Mutations in a minibinder against a pentapeptide repeat protein

The target is a pentapeptide repeat-containing protein from Nostoc sphaeroides: MRPHTAFRLCLYSSQKLQGANLVGALLFEVDLSEADLTGVDLTEAHLEKASLQGATLKGASFDSAELLQTNLSGADLTRADLSFTRLKEAIIFDTKFQDACYNRLTKFSQGFDPVSAGMRWIDID

The starting design is an 87-residue minibinder: QKPIEPPKGSNLNIDFNDIPLPEEIEEKIKELEEIASKPYEEFTEEDKKEIVKLKEEIKELVIKLMKENFGEKDINVSQYKLLILKQ

Modelled complex:
């Protein structure tokens, strides 16, 4: 048994991540394409340059997560929590955002319109 | 004899915190932790590249270990992801 450390290493099947606690996880450049991440907690996770292409992320939390340059093409973020999420330069072609939440501190790719995508505004003031 | 699967809603297949590992793997984990233990805002691009490299090396060694201990059948390397999770 290892002494206490700031991180632990886990080996997961990509089809067995539903509801996982990934809070603060270091996921930059990870390939989670097509993964089932339904209800996953990615609060404060670091997903820079990761691929979530085609992933199922229904009801996932990205609260305060870093998604700079993350590939979300074809991903399903229905009812996800994108409050405080940084999605600058994320690739969002054919990404579903129906009923996902955002607030004034959520940072989207240039040209993205969350209202047209069916997202719900959360007033944090 | 049942296949080992976590319960639905539990996605942890193998947590290496409680498992004794060969010295080669332990050394690479130690290298990874030295880089990853500083605050994220202090990570350089070189740090991130080294973390990615070490994760892949550890994954390959862990998959080899699994094949040796549980036989080589039904271990599909592309299906597994090695994740660094905050404690």
């Amino acid at each position: 048994m290892r002494p206490h450390t700031a991180f632990r290493l886990c080996l997961y099947s990509s089809q067995k991540l539903q509801g996982a606690n990934l809070v603060g996880a270091l996921l930059f450049e990870v390939d989670l394409s097509e993964a089932d991440l339904t209800g996953v907690d990615l609060t404060e996770a670091h997903l820079e340059k990761a691929s979530l292409q085609g992933a199922t992320l229904k009801g996932a939390s990205f609260d305060s997560a870093e998604l700079l340059q993350t590939n979300l093409s074809g991903a399903d973020l229905t009812r996800a929590d994108l409050s405080f999420t940084r999605l600058k330069e994320a690739i969002i072609f054919d990404t579903k955002f129906q009923d996902a939440c955002y607030n004034r501190l959520t940072k989207f790719s240039q040209g993205f319109d969350p209202v047209s995508a069916g997202m719900r505004w959360i007033d944090i003031d | 004899q049942k296949p080992i699967e976590p319960p639905k809603g539990s996605n942890l297949n193998i947590d290496f915190n409680d498992i004794p590992l060969p010295e080669e793997i332990e050394e690479k984990i130690k290298e990874l932790e030295e880089i990853a233990s500083k605050p994220y805002e202090e990570f350089t691009e070189e740090d991130k590249k080294e973390i990615v490299k070490l994760k892949e090396e550890i994954k390959e060694l862990v998959i080899k270990l699994m094949k040796e201990n549980f036989g080589e059948k039904d271990i599909n390397v592309s299906q597994y992801k090695l994740l660094i999770l905050k404690q």

The site centers on a target strand running from Phe7 to Ser13. Binder residues 14 and 16 and the binder's C-terminal strand hydrogen bond to its backbone, while two helices cover target Phe7, Leu9 and Phe28. All structures and binding outcomes here are computed, not measured. Each variant is compared with the parent, the best design up to that point, and residues belong to the binder unless assigned to the target.

1. The modeled complex suggests that Leu12 to Phe, Asn13 to Glu, Lys81 to Asn and Leu83 to Ile together tighten binding. Glu13 adds a salt bridge to target Arg8 and a hydrogen bond to target Tyr12, and Ile83 extends its nonpolar packing to target Leu22. Asn81 trades the lysine's contacts with target Asp31 and Leu32 for one with target Val30, while Phe12 only grazes the surface. No single mutation can be credited, and all four pass into the new parent.

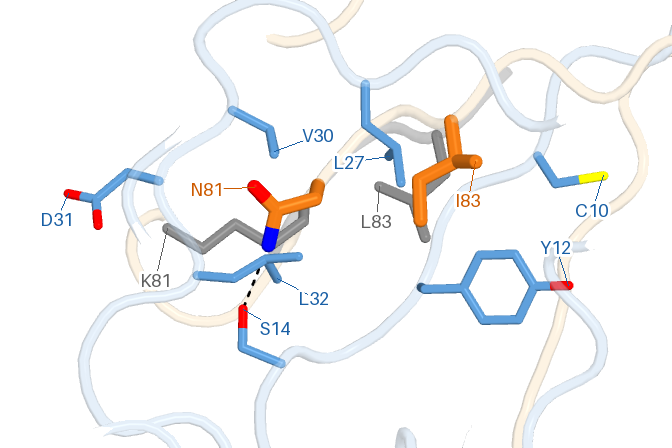
Leu83 to Ile and Lys81 to Asn near target Tyr12, Leu27 and Val30, with old side chains gray, new ones orange and target residues blue. Here and below, any dashes link polar atoms that lie close in one sampled model; the discussion ignores those that don't recur across predictions.

2. With Gln79 to Asp, predicted binding moves upward. This loop residue makes the same backbone hydrogen bonds to target Ser14 as before, and neighboring Ser78 gains one while Asn81 loses one. These contacts do not clearly explain the gain. Asp79 is carried forward.

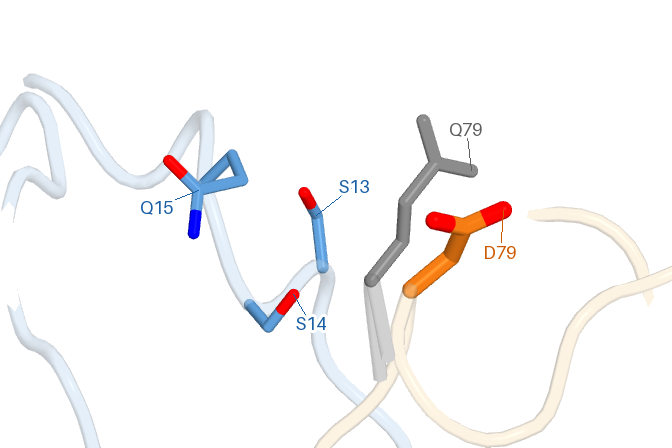
Gln79 to Asp beside target Ser13, Ser14 and Gln15.

3. If the binder takes Tyr80 to Ile, Asn81 to Ser, Ile83 to Glu and Ile84 to Ala, the complex is predicted to form far less readily. The model finds no reliable placement for it. In the parent, Ile83 lies against target Tyr12, Leu22 and Leu27, and Ile84 against target Phe7 and Leu26. Adding charge to one nonpolar patch and shrinking the cover of the other plausibly destabilizes the strand pairing. The parent stands.

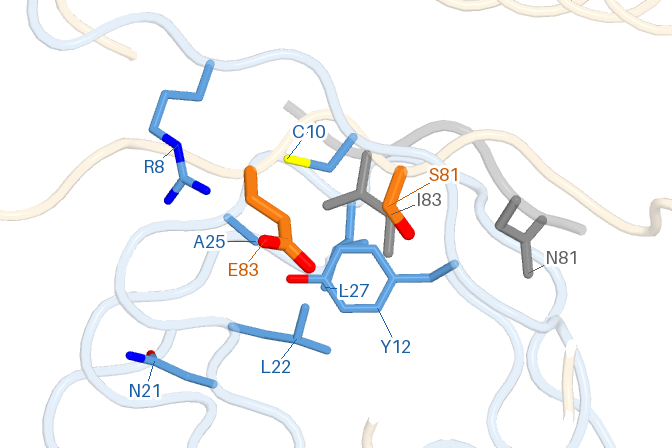
Ile83 to Glu and Asn81 to Ser, laid onto the parent's pose near target Tyr12, Leu22 and Leu27.

4. Ile84 to Tyr is a predicted regression from the parent and is dropped. Tyrosine keeps the contacts with target Phe7 and Leu26 and also reaches target Leu9, but Leu32 loses target Phe7. The larger ring may crowd a cluster that isoleucine already fills.

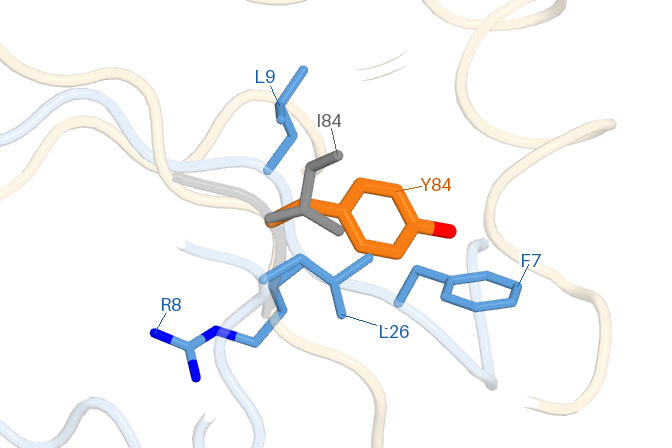
Ile84 to Tyr among target Phe7, Leu9 and Leu26.

5. Modeling indicates that Phe43 to Lys greatly loosens binding. The parent's ring rests on target Leu26 and Phe28, whereas the variant cannot be positioned with confidence. A flexible, charged side chain is probably a poor cover for this hydrophobic patch, and Phe43 stays.

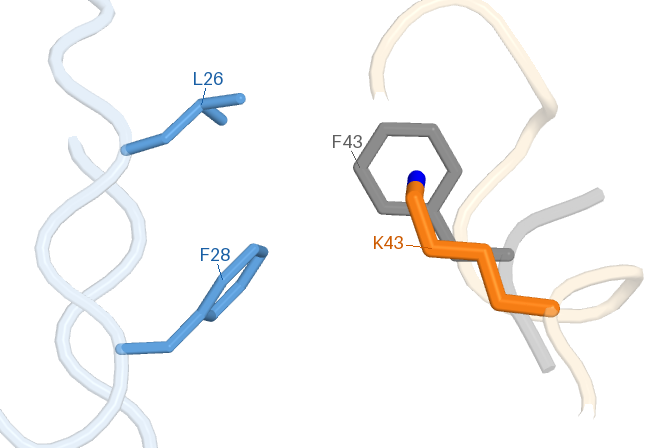
Phe43 to Lys, laid onto the parent's pose beside target Leu26 and Phe28.

6. For Phe16 to Asp, the computed direction of binding is downward. Phenylalanine packs against target Cys10 and Leu11 and forms backbone hydrogen bonds with target Arg2 and Leu9. Aspartate holds no lasting contact, perhaps because its charge favors water over this nonpolar surface. The parent is unchanged.

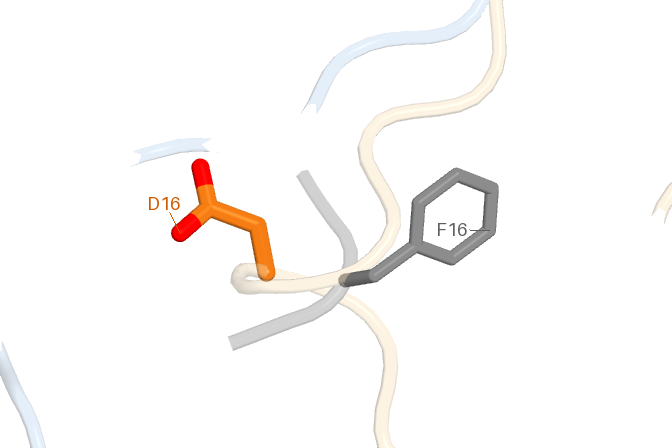
Phe16 to Asp, with the old binder laid onto the new pose and no target residue close enough to draw.

7. With Asp15 to Asn and Ile29 to Leu, the complex is expected to form less readily. Neutral Asn15 gives up the salt bridge to target Arg8, and helix residue 29 keeps target Leu9 but loses target Arg2. Either loss could contribute, and neither mutation is kept.

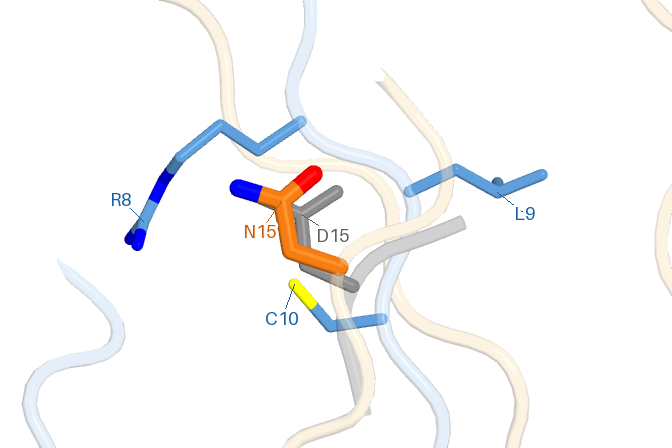
Asp15 to Asn near target Arg8, Leu9 and Cys10.

8. Glu13 to Gln gives essentially no change from the parent in predicted binding. Glutamine still leans on target Tyr12 but loses the hydrogen bond to it and the salt bridge to target Arg8. Those polar contacts therefore appear dispensable, possibly because the parent also pairs Asp15 with that arginine. Glu13 remains.

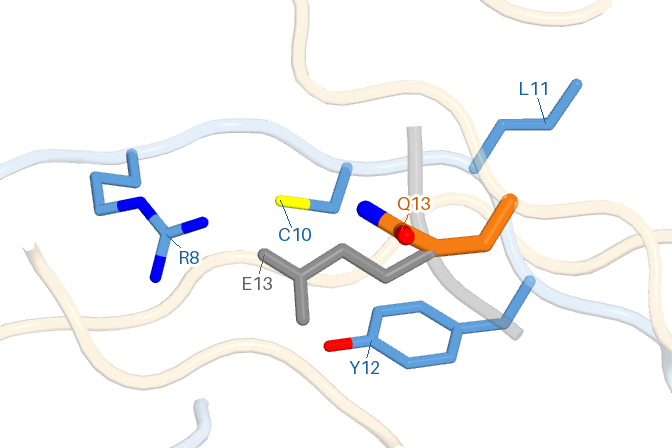
Glu13 to Gln beside target Arg8, Cys10 and Tyr12.

9. The model suggests that Tyr80 to Phe with Leu82 to Pro sharply weakens binding. The ring at 80 moves from target Leu11 to target Ser13, and residue 82 keeps target Leu11 but loses target Leu9. Proline lacks a backbone NH and may distort the strand, although its effect is not isolated. Both mutations are discarded.

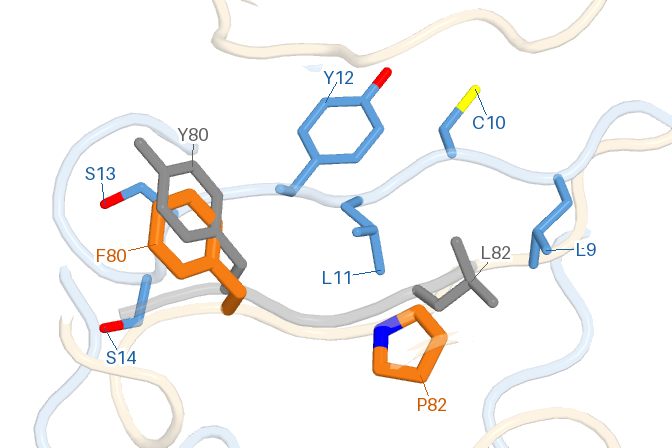
Leu82 to Pro and Tyr80 to Phe along target Leu9, Leu11 and Ser13.

10. Across Asp15 to Glu, Glu33 to Gln, Met66 to Phe and Lys86 to Pro, predicted binding stays about level. Glu15 touches target Arg8 without the salt bridge, while Gln33 and Phe66 preserve packing on target Phe7 and Leu11, respectively. Pro86, near the chain end, exchanges target Leu26 for target Val23 and Gly24 and adds a backbone hydrogen bond to target Arg8. Gains and losses may cancel, and the parent is retained.

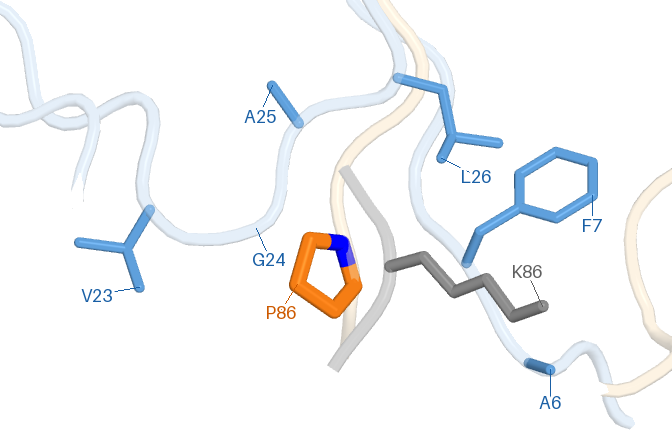
Lys86 to Pro near target Val23, Gly24 and Leu26.

11. If Phe12 to Leu and Ile83 to Leu restore two starting residues, the complex is predicted to form less readily. Leu12 replaces packing on target Ser13 with a backbone hydrogen bond. Leu83 keeps target Tyr12 but loses target Leu22 and Leu27. Beta-branched isoleucine may suit this strand position better, though the two effects cannot be separated. The parent keeps Phe12 and Ile83.

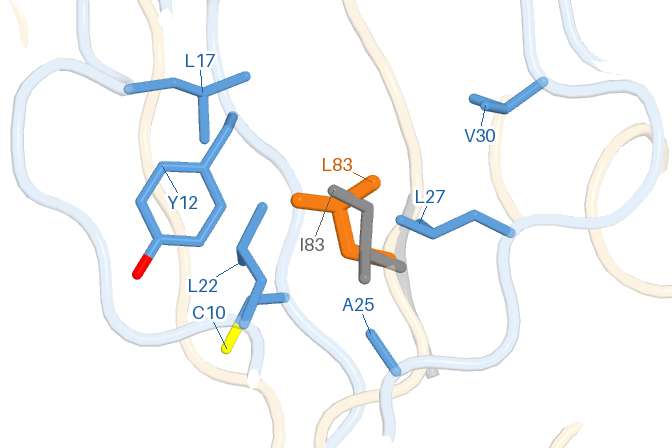
Ile83 to Leu near target Tyr12, Leu22 and Leu27.

12. Tyr40 to Arg with Asn81 to Gln falls behind the parent in predicted binding and is set aside. Arg40 keeps target His46 but loses target Phe28, and it approaches the like charge of target Arg86. Gln81 gains contacts with target Ser14, Asp31 and Leu32. Repulsion and lost aromatic packing may outweigh these additions.

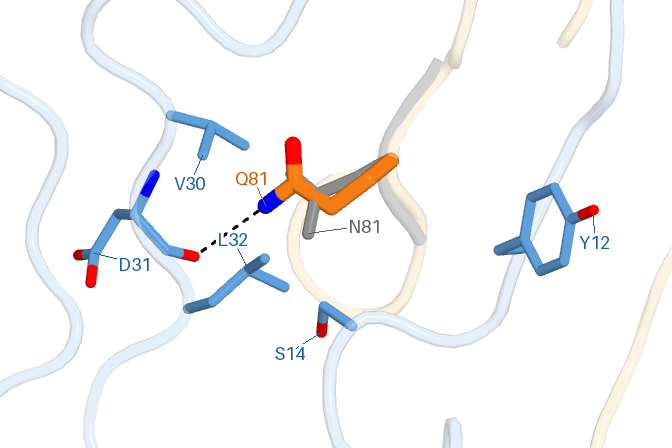
Asn81 to Gln near target Ser14, Val30, Asp31 and Leu32.

13. In the modeled complex, Glu26 to Asp with Tyr40 to Ser loosens binding. Asp26 preserves the helix's salt bridge to target Arg2. Ser40 hydrogen bonds to target His46 but no longer reaches target Phe28. Both replacements of Tyr40 lose that contact, which suggests the ring is useful, although neither is tested alone. The parent carries on.

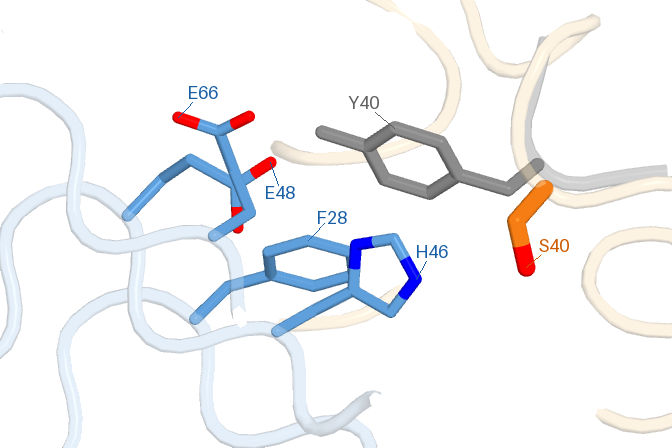
Tyr40 to Ser beside target Phe28 and His46.

14. Under Glu13 to Val and Val52 to Asp, predicted binding drops steeply. The binder shifts on the target, and Val13 touches only target Cys10. Asp52 loses the valine's packing on target Phe28 and Glu29. Since residue 13 tolerates losing its charge, the likelier cause is an acid facing an aromatic ring and another acid. The variant is not kept.

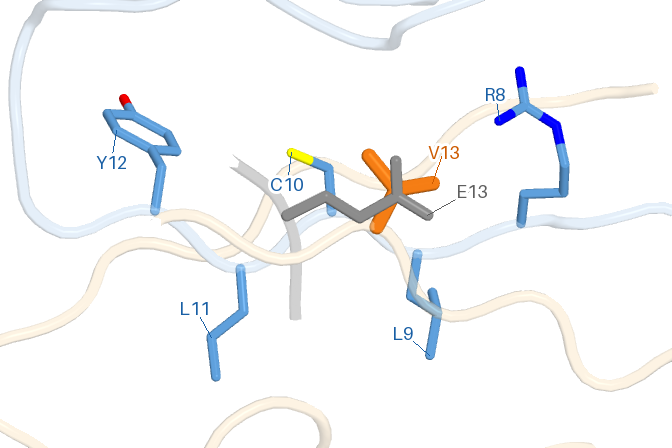
Glu13 to Val near target Arg8, Cys10 and Tyr12.

15. With Ile14 to Leu and Phe16 to Leu, the complex is expected to form more readily. Both loop residues keep their backbone pairing, with target Leu11 and Leu9 respectively. Leu14 loses its packing on target Leu11, while Leu16 moves from target Cys10 and Leu11 onto target Leu9 and loses the hydrogen bond to target Arg2. A smaller hydrophobic side chain may fit better at 16, but the contacts alone do not account for the gain. This variant becomes the parent.

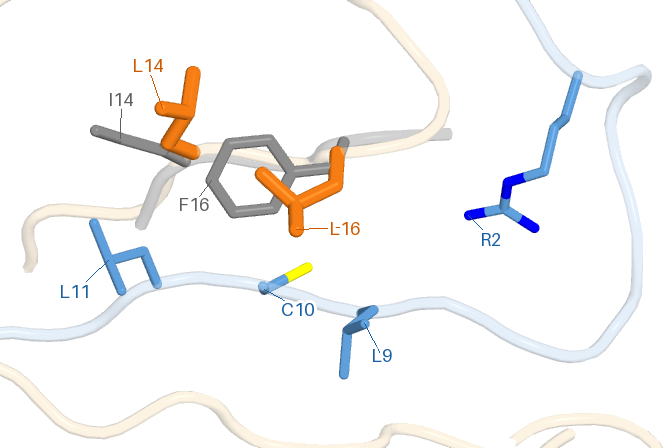
Phe16 to Leu and Ile14 to Leu along target Leu9, Cys10 and Leu11.

16. Ser78 to Lys with Tyr80 to Ala is a large predicted regression from the parent. Lys78 loses the backbone hydrogen bond to target Ser14. Ala80 still touches target Leu11 but offers much less surface, which may loosen this end of the strand. Neither mutation is adopted.

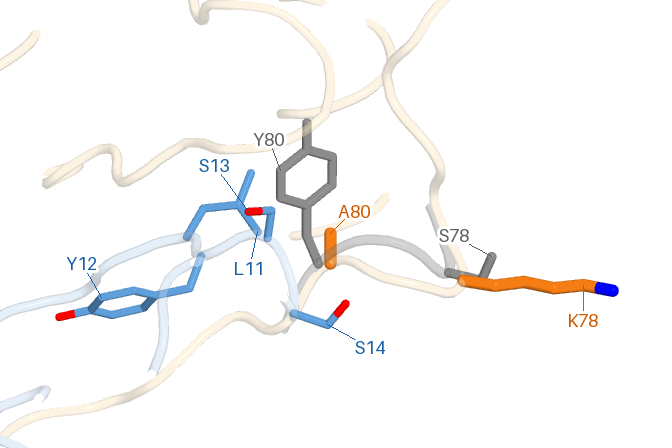
Tyr80 to Ala and Ser78 to Lys near target Leu11, Ser13 and Ser14.

The best design overall is variant 15, which has a confidently modeled interface and is predicted to bind far better than the start: QKPIEPPKGSNFELDLNDIPLPEEIEEKIKELEEIASKPYEEFTEEDKKEIVKLKEEIKELVIKLMKENFGEKDINVSDYNLIILKQ

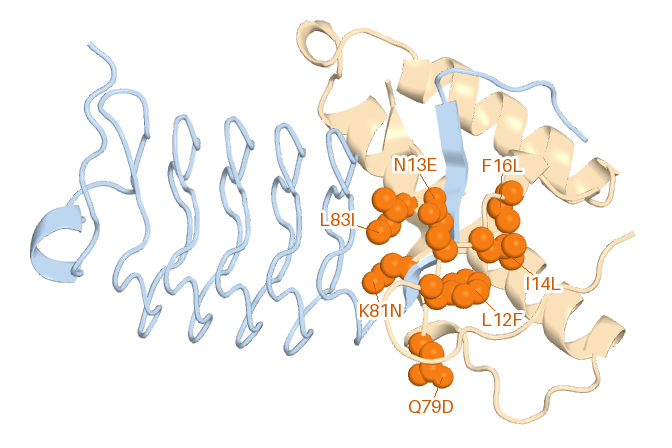
The final complex, with the target pale blue, the binder pale orange and side chains that differ from the start as orange spheres.

The predictions favor a binder that pairs with the target's strand through the backbone of residues 14, 16, 81, 83 and 85, and covers the surrounding nonpolar surface. They favor leucine at 14 and 16, Leu82 over target Leu9 and Leu11, Ile83 against target Tyr12, Leu22 and Leu27, and Ile84 against target Phe7 and Leu26. Phe43 and Val52 cover target Phe28, with Tyr40 nearby. Tyr80 is worth keeping, since every variant replacing it fares far worse, though always alongside other mutations.

At the polar edges, aspartate is preferred to glutamine at 79. Acids at 13, 15 and 26 complement target Arg8 and Arg2, but the charge at 13 appears optional. The predictions argue against lysine at 43, aspartate at 16 and tyrosine at 84. Less directly, they disfavor acids at 52 and 83 and proline at 82.